# Side-chain changes in a minibinder against a lipocalin-like protein

The target was a lipocalin-like domain-containing protein from Prevotellaceae.

Target sequence: MKRYAWLIAIGCMLLTLAACDWESSDNGNLDGFWQMTDVDTLATGGHENVKEQALTWSFQGCILEVRQATHKGTPIYIFKFSHEGDVLKTFNPYLNNRDMEDPLVEDVKDIEPFGFSALSQQFKVLKLTGSRLILQSPTLRLTFRKY

Starting binder sequence: SEFLSEEEFEEMYAKIESFGDKLWERTEGNPEVQKATNKAEDLLEKLLKRGYKEEIERFLNYLEEYENASDEELKKALEKAIEEIEEILAQ

This is the structural model for those sequences.
Amino acid sequence: MKRYAWLIAIGCMLLTLAACDWESSDNGNLDGFWQMTDVDTLATGGHENVKEQALTWSFQGCILEVRQATHKGTPIYIFKFSHEGDVLKTFNPYLNNRDMEDPLVEDVKDIEPFGFSALSQQFKVLKLTGSRLILQSPTLRLTFRKY
Amino acid sequence: SEFLSEEEFEEMYAKIESFGDKLWERTEGNPEVQKATNKAEDLLEKLLKRGYKEEIERFLNYLEEYENASDEELKKALEKAIEEIEEILAQ
């Protein structure tokens, strides 16, 4: 019970540090497909039902995919994300287009229809259950339903 | 647990969401109670997916007694319900 416990403990501690960097998949309730249903503009109190636009966010591993799920070809954007407590951060968006070598998004207007106002964006997570997600940026409140 | 008809499932789902919305809205400005409300809603959804209709109804009735209680009292009731639901789900 002697010195081996220290070696195991050090190994476990290193694994937990490395797990934060390469642990790839279990985001709990956040994982999966979310359809945006409502957008509220905080400054004005404005409200818009956006269900018919079929805007989806999907989380898996360390990436967020946003797209418009219509039968017409529309751009798909991929972000990196982190979720810690009630803070969701999204960053480094790129266009998922192999013919263009997946170029980074440089103009925030490309991603504004999906609820973003910056290329690197922080959201407060107001609600997250298995079926419901509500995010708040500095300007918008985004309401989603699990698809 | 028991098998639920599609209509019963949808009705129970709506009750859980209405509970969640009502309590979340009345506790705006109190993030600890809102977090507990969100957790309870999530766990009730998990009970529903397993067909625990009677248990869901008992937990909703219990929590409704605290609907107009102080935020502190509501939080304690939520934490008690959460603990009991987690025990059921762990079986």

All structures and outcomes described here were computed, by predicting each complex and assessing its interface, and none was measured.

## 1. p.Glu45Ser

The change p.Glu45Ser, in binder helix 2, was predicted to destabilize the complex severely. Glu45 had hydrogen-bonded to target Thr129 and Ser131, including the Ser131 backbone, whereas the variant could not be placed reliably on the target. Serine can also form hydrogen bonds, but was probably too short to reach this loop. The starting sequence remained the working design.

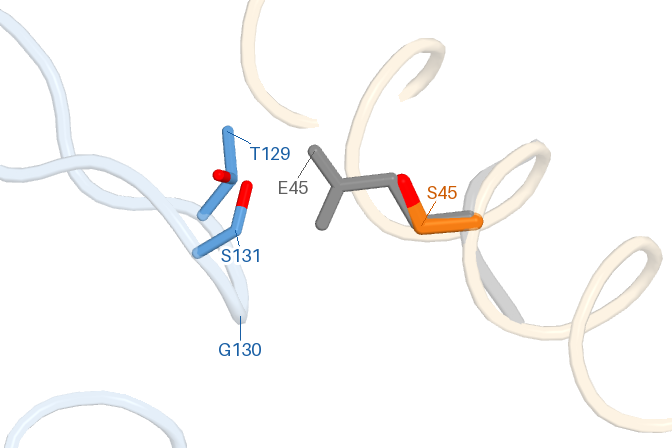
Binder p.Glu45Ser is overlaid on the earlier pose, with the old side chain gray, the new one orange and target Thr129, Gly130 and Ser131 blue. In every panel, a dashed line is a polar contact in that particular model; the text goes by what most predictions agree on, which may be fewer bonds.

## 2. p.Glu41Asp

Shortening a helix 2 acid with p.Glu41Asp was predicted to destabilize the complex greatly. Glu41 had formed salt bridges with target Lys127 and Arg132 and rested against Thr129; with aspartate, no dependable binding arrangement emerged. Because the charge was conserved, the result suggested that the carboxylate's reach mattered.

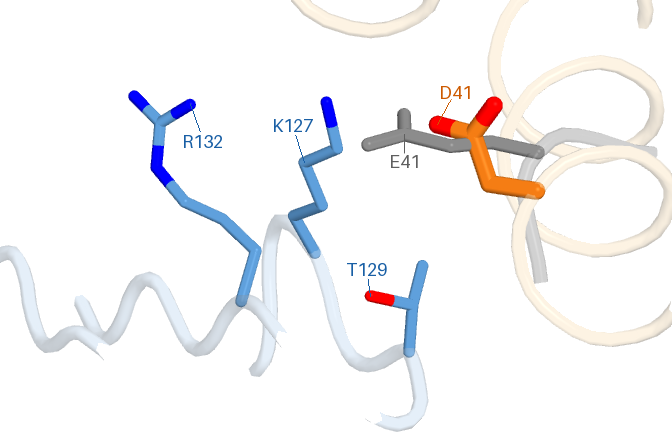
Binder p.Glu41Asp is shown with target Lys127, Thr129 and Arg132.

## 3. p.Asp42Glu

Lengthening the neighboring acid with p.Asp42Glu caused a large predicted destabilization. Asp42 had lain against target Thr129 and hydrogen-bonded to Asn29 and the Gly130 backbone. The variant's position was uncertain, perhaps because the extra methylene group carried the carboxylate beyond these partners. Backbone groups have little freedom to follow a displaced side chain.

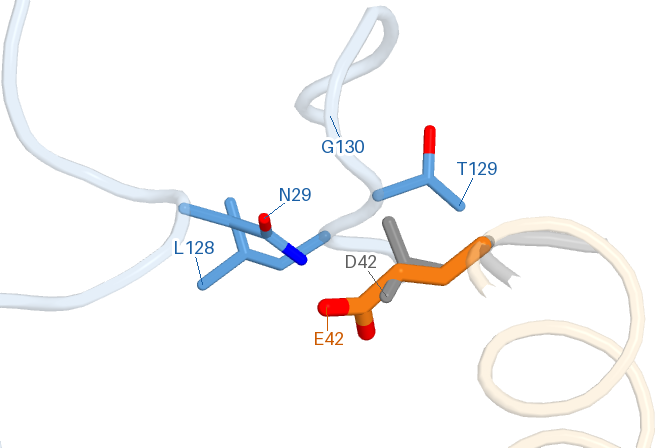
Binder p.Asp42Glu is overlaid on the earlier pose near target Asn29, Thr129 and Gly130.

## 4. p.Asn38Asp

The helix 2 variant p.Asn38Asp was predicted to destabilize the complex strongly. Asn38 had hydrogen-bonded to the backbone of target Leu126 and to Lys127, against which it also packed. No trustworthy contacts could be assigned to aspartate. Although similar in size, it lacks the amide's hydrogen-bond donor, which may have been needed beside the target strand.

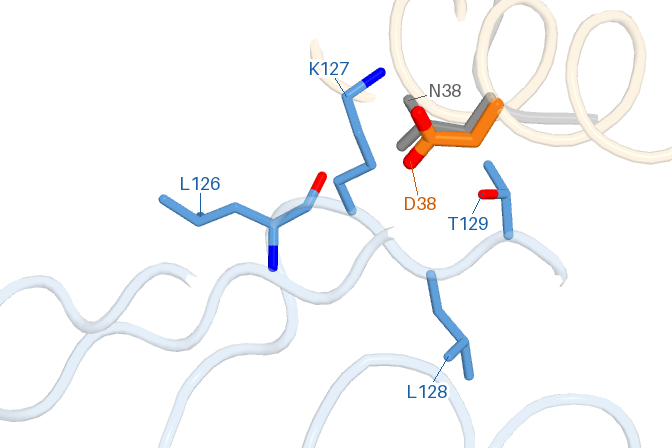
Binder p.Asn38Asp is overlaid on the earlier pose near target Leu126 and Lys127.

## 5. p.Glu41Phe

An aromatic ring, introduced by p.Glu41Phe, was predicted to destabilize the complex sharply. Phenylalanine could not replace the salt bridges to target Lys127 and Arg132, and the binder had no well-defined placement. Rings can interact favorably with cations, but that apparently offered no adequate substitute here.

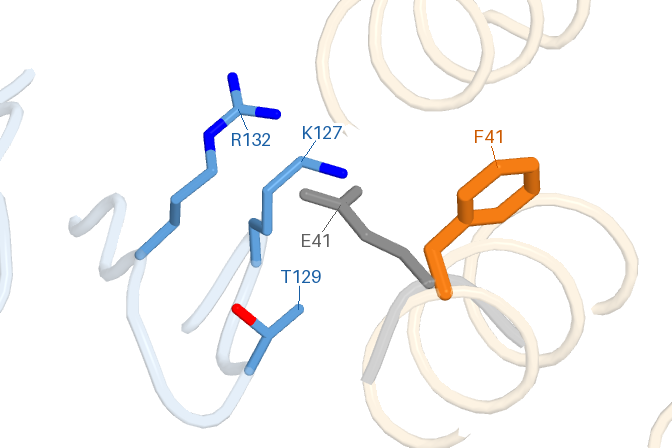
Binder p.Glu41Phe is overlaid on the earlier pose beside target Lys127, Thr129 and Arg132.

## 6. p.Asn38Gln

With p.Asn38Gln, the predicted complex was much less stable. Glutamine retained the amide with which Asn38 had engaged target Leu126 and Lys127, yet gave no convincing binding mode. Together with the aspartate variant, this suggested that both length and chemistry mattered at this position.

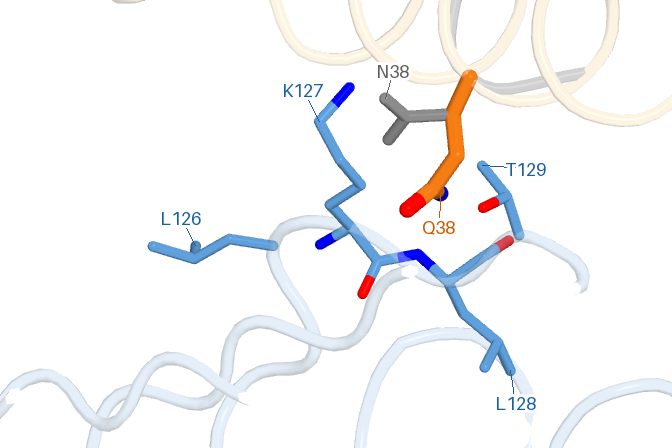
Binder p.Asn38Gln is overlaid on the earlier pose beside target Leu126, Lys127 and Leu128.

## 7. p.Glu41Ile

The change p.Glu41Ile was predicted to destabilize the complex severely. A branched hydrocarbon replaced the acid that had paired with target Lys127 and Arg132, and the interface could no longer be modelled reliably. Isoleucine presumably left those positive charges without a suitable partner at this position.

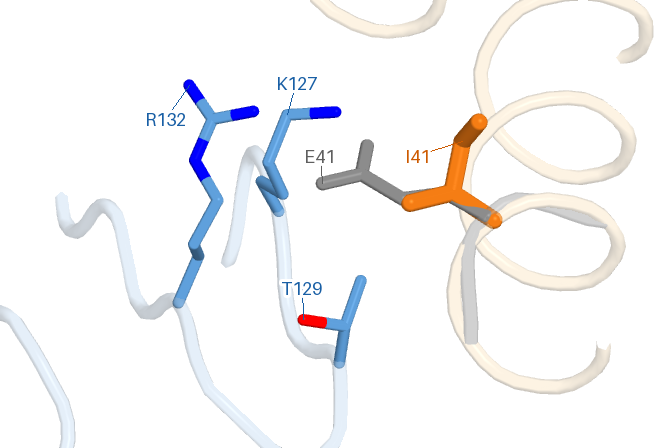
Binder p.Glu41Ile is overlaid on the earlier pose near target Lys127, Thr129 and Arg132.

## 8. p.Glu41Ala

Truncation by p.Glu41Ala produced a large loss of predicted stability. Alanine could not reproduce the contacts with target Lys127, Thr129 and Arg132, and the binder's placement was unresolved. Since alanine suits helices and is unlikely to clash, the simplest inference for all the position 41 variants was that they lacked a carboxylate at the necessary distance. The working design was still the starting sequence.

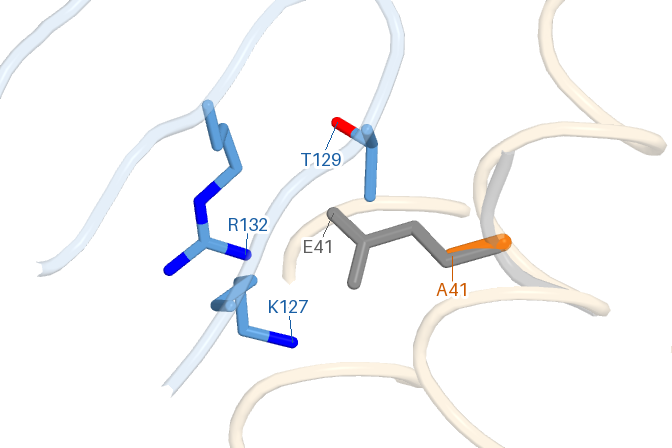
Binder p.Glu41Ala is overlaid on the earlier pose with target Lys127, Thr129 and Arg132.

## 9. p.Tyr13Lys

In helix 1, p.Tyr13Lys was predicted to stabilize the complex and entered the working design. Tyr13 had packed against target Ser131 and hydrogen-bonded to it, whereas lysine only grazed that residue. Binder Glu45 also lost its hydrogen bond to target Thr129. These contacts did not explain the improvement, but the tyrosine's interactions were evidently dispensable.

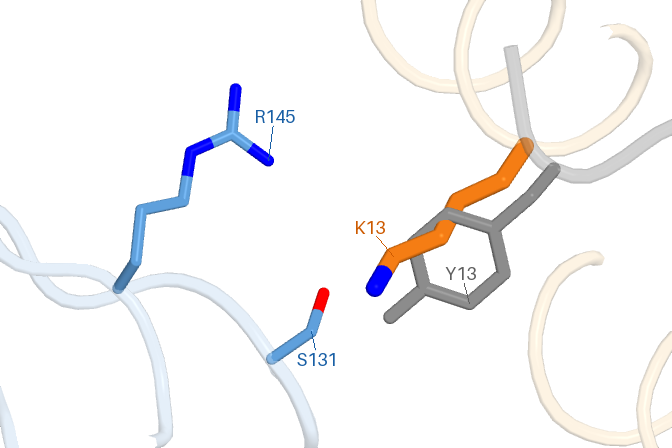
Binder p.Tyr13Lys is shown with target Ser131 and Arg145.

## 10. p.Trp24Met/p.Asn38Gln/p.Glu41Trp/p.Asp42Ser

The combination p.Trp24Met/p.Asn38Gln/p.Glu41Trp/p.Asp42Ser was predicted to destabilize the complex greatly and was discarded. In helix 1, Trp24 had lain against target Leu126 and hydrogen-bonded to its backbone. Binder Asn38, Glu41 and Asp42 had supplied polar contacts to the target strands and loops.

No credible arrangement replaced these contacts. The loss could not be assigned to one change, although p.Asn38Gln alone had been damaging, as had other replacements at positions 41 and 42.

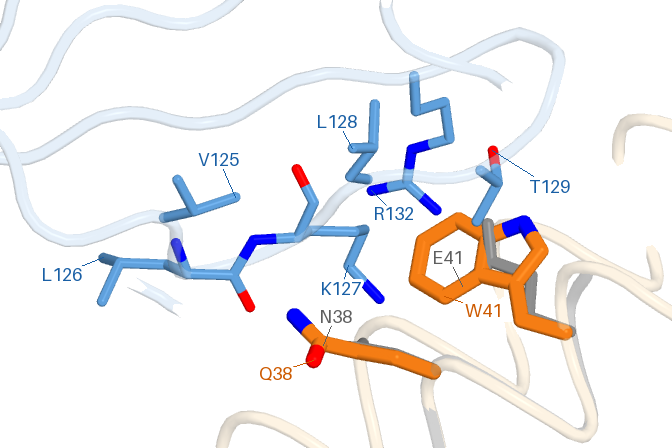
Binder p.Asn38Gln/p.Glu41Trp is overlaid on the earlier pose near target Leu126, Lys127, Thr129 and Arg132.

## 11. p.Lys13Leu/p.Glu17Leu/p.Glu41Asp/p.Glu45Ile

For p.Lys13Leu/p.Glu17Leu/p.Glu41Asp/p.Glu45Ile, the prediction was a far less stable complex, so the working design stood. Glu17, in helix 1, had formed a salt bridge with target Arg145 and contacted Arg132. Binder Glu41 had paired with target Lys127 and Arg132, while target Ser131 had been hydrogen-bonded by Glu45 and lightly touched by Lys13.

The variant had no reliable placement. Removing or shortening acids opposite a basic surface was a plausible cause, but the individual effects could not be separated.

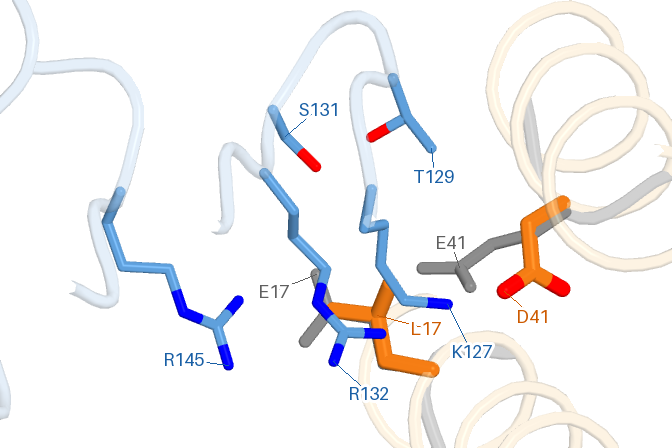
Binder p.Glu17Leu/p.Glu41Asp is overlaid on the earlier pose near target Lys127, Arg132 and Arg145.

## 12. p.Asp21Gln

The helix 1 change p.Asp21Gln was predicted to destabilize the complex strongly and was not kept. Asp21 had formed a salt bridge with target Arg132; with glutamine, the binding geometry was uncertain. A neutral amide cannot preserve an ion pair, although the added length may also have contributed.

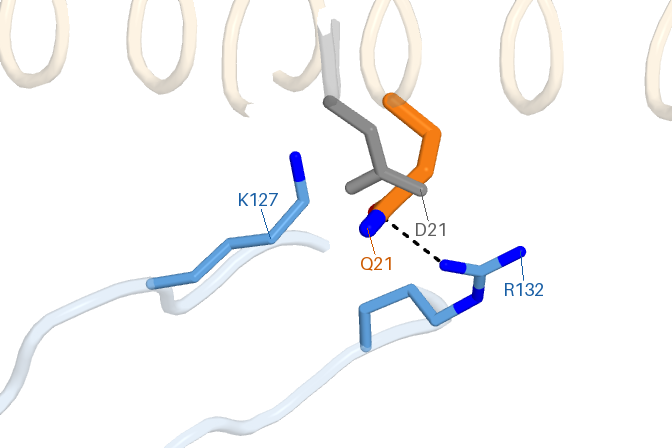
Binder p.Asp21Gln is shown with target Lys127 and Arg132.

## 13. p.Glu28Met

Farther along helix 1, p.Glu28Met was predicted to stabilize the complex and was carried forward. Glu28 had made no persistent target contact, whereas methionine settled against target Leu126. Its flexible, nonpolar side chain probably helped shield the leucine from water.

Other contacts shifted too. Binder Trp24 lost its hydrogen bond to the Leu126 backbone but gained packing against target Ile134 and Arg141, and binder Glu45 recovered its hydrogen bond to target Thr129.

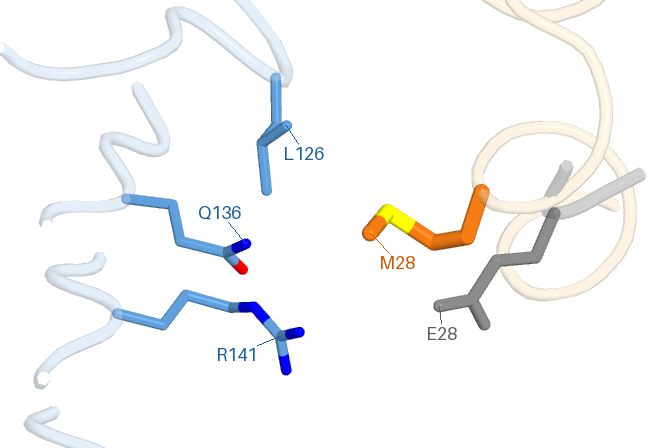
Binder p.Glu28Met is shown with target Leu126, Gln136 and Arg141.

## 14. p.Glu45Arg

Charge reversal by p.Glu45Arg brought a large predicted destabilization and was rejected. Glu45 had hydrogen-bonded to target Thr129 and Ser131 and to the backbone at Gly130 and Ser131. The arginine variant could not be positioned with confidence. As with serine, the likely deficiency was the lack of a hydrogen-bond acceptor able to reach the loop, since arginine's side chain is long but acts as a donor.

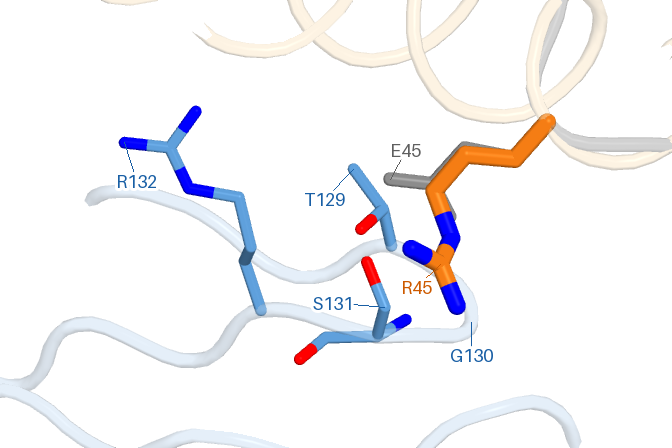
Binder p.Glu45Arg is overlaid on the earlier pose beside target Thr129, Gly130, Ser131 and Arg132.

## 15. p.Glu25Asp

The conservative helix 1 change p.Glu25Asp was predicted to stabilize the complex and joined the working design. Neither the old acid nor the new one touched the target consistently, so the contacts offered no explanation for the gain.

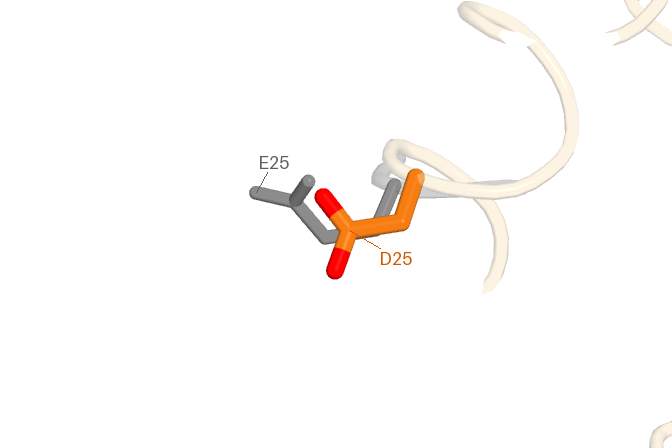
Binder p.Glu25Asp is shown with no target residue close enough to draw.

## 16. p.Glu17Val/p.Asp21Asn/p.Asp42Ser/p.Glu45Tyr

Together, p.Glu17Val/p.Asp21Asn/p.Asp42Ser/p.Glu45Tyr were predicted to destabilize the complex severely, and none was retained. Binder Glu17 and Asp21 had formed salt bridges with target Arg145 and Arg132, respectively, while binder Asp42 and Glu45 had held the target loop from Thr129 to Ser131. The variant yielded no dependable interface. Every change removed a negative charge, which pointed to a collective loss of polar complementarity without singling out a position.

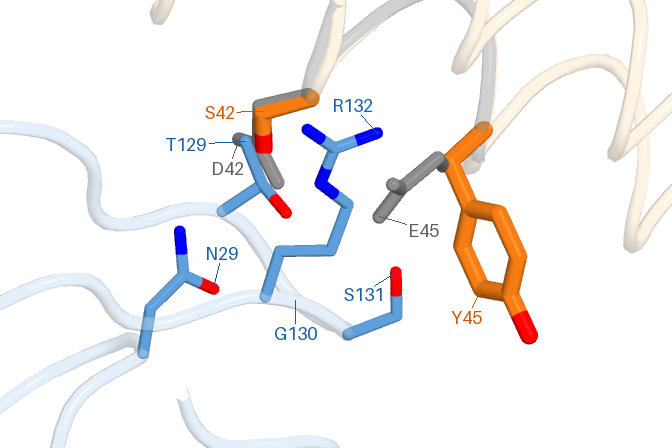
Binder p.Asp42Ser/p.Glu45Tyr is overlaid on the earlier pose near target Asn29, Thr129, Gly130 and Ser131.

## 17. p.Lys22Arg/p.Trp24Ile/p.Pro31Ser/p.Thr37Arg

The combination p.Lys22Arg/p.Trp24Ile/p.Pro31Ser/p.Thr37Arg was predicted to stabilize the complex and became the working design. In helix 1, position 22 made no lasting target contact before or after. Ile24 preserved the tryptophan's packing against target Leu126 and Lys127, but not against Ile134 and Arg141. In helix 2, neither Pro31 nor Thr37 had engaged the target steadily; Ser31 now brushed target Asp86, and the long Arg37 side chain hydrogen-bonded to the Leu126 backbone.

Elsewhere, binder Asp21 and Asp25 gained salt bridges to target Lys127 and Arg141, respectively, and binder Gln34 gained a hydrogen bond to target Asp86. Binder Asn38 lost its hydrogen bonds to target Leu126 and Lys127, and binder Glu41 no longer rested against target Thr129. Arg37 may have taken over part of the role of Asn38, but no single change could be credited.

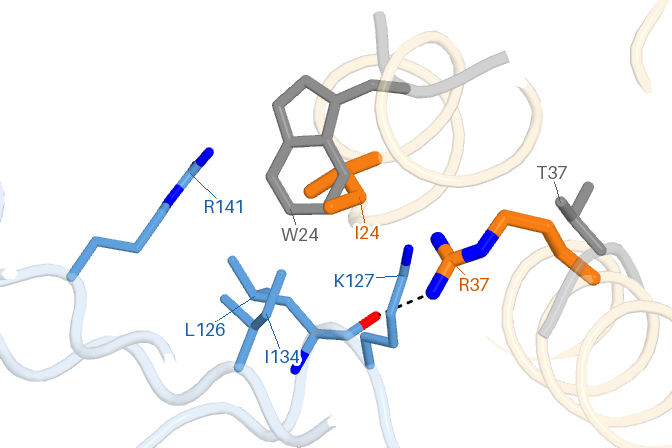
Binder p.Trp24Ile/p.Thr37Arg is shown with target Leu126, Lys127, Ile134 and Arg141.

## 18. p.Gly20Ser

Adding a small side chain to helix 1 with p.Gly20Ser was predicted to destabilize the complex greatly, and the change was dropped. Gly20 had made only glancing contact with target Lys127, whereas serine hydrogen-bonded to it. Binder Glu41 also gained packing against target Thr129 and a salt bridge with Arg132.

However, binder Arg37 now lay near the like-charged target Lys127. Binder Asp42 lost its hydrogen bond to target Asn29, and binder Glu45 lost its bond to the target Ser131 backbone. Filling the space left by glycine may have disturbed the surrounding network at a cost that the new contacts did not repay.

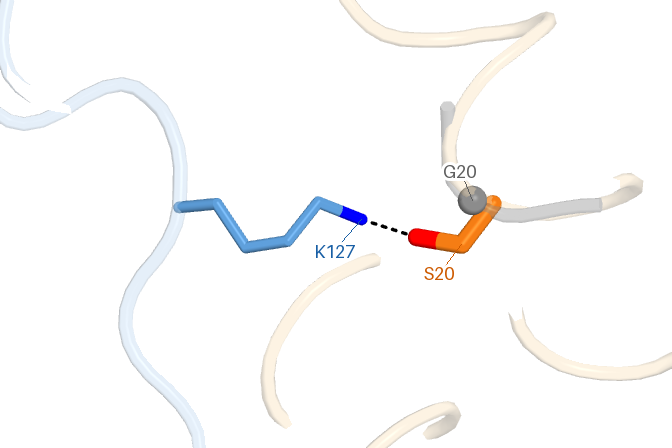
Binder p.Gly20Ser is shown with target Lys127.

## The resulting design and the target's preferences

Variant 17 was the best overall, with a confidently modelled interface and a complex predicted to be far more stable than the starting one. It carried p.Tyr13Lys/p.Lys22Arg/p.Trp24Ile/p.Glu25Asp/p.Glu28Met/p.Pro31Ser/p.Thr37Arg.

Final binder sequence: SEFLSEEEFEEMKAKIESFGDRLIDRTMGNSEVQKARNKAEDLLEKLLKRGYKEEIERFLNYLEEYENASDEELKKALEKAIEEIEEILAQ

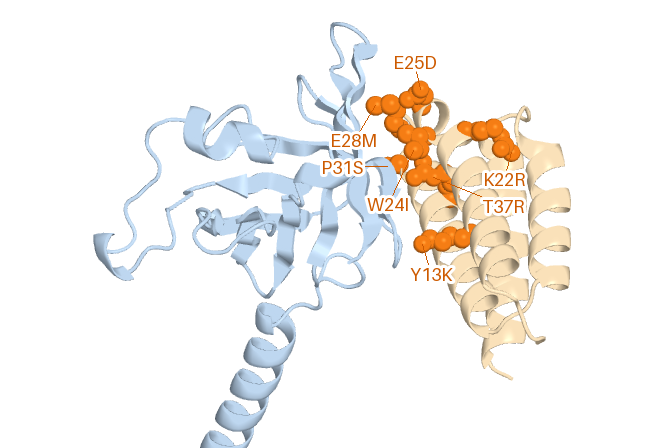
The whole final complex is shown with the target pale blue, the binder pale orange and side chains that differ from the start as orange spheres.

The predictions favored acids opposite the target's basic strands. Binder Glu17 paired with target Arg132 and Arg145, Asp21 with target Lys127 and Arg132, Asp25 with target Arg141, and Glu41 with target Lys127. Of these, Asp21 and Glu41 were each sensitive to replacement alone, whereas Glu17 was changed only in combinations. At the target loop from Thr129 to Ser131, the preferred partners were the carboxylates of binder Asp42 and Glu45, with the short amide of Asn38 alongside at the target Leu128 backbone.

Around target Leu126, the predictions favored nonpolar side chains at binder positions 24 and 28, with the clearest evidence for Met28. Binder Gln34 and Arg37 bordered this patch with hydrogen bonds to the target backbone. Position 13 did not need an aromatic ring, although its lysine ended up near the like charge of target Arg145.

The predictions argued against neutralizing or reversing the interface acids, altering side-chain length at binder positions 38, 41 and 42, and replacing Gly20 even with a residue as small as serine. They favored keeping this closely fitted polar center and building up contacts at its edge, around target Leu126.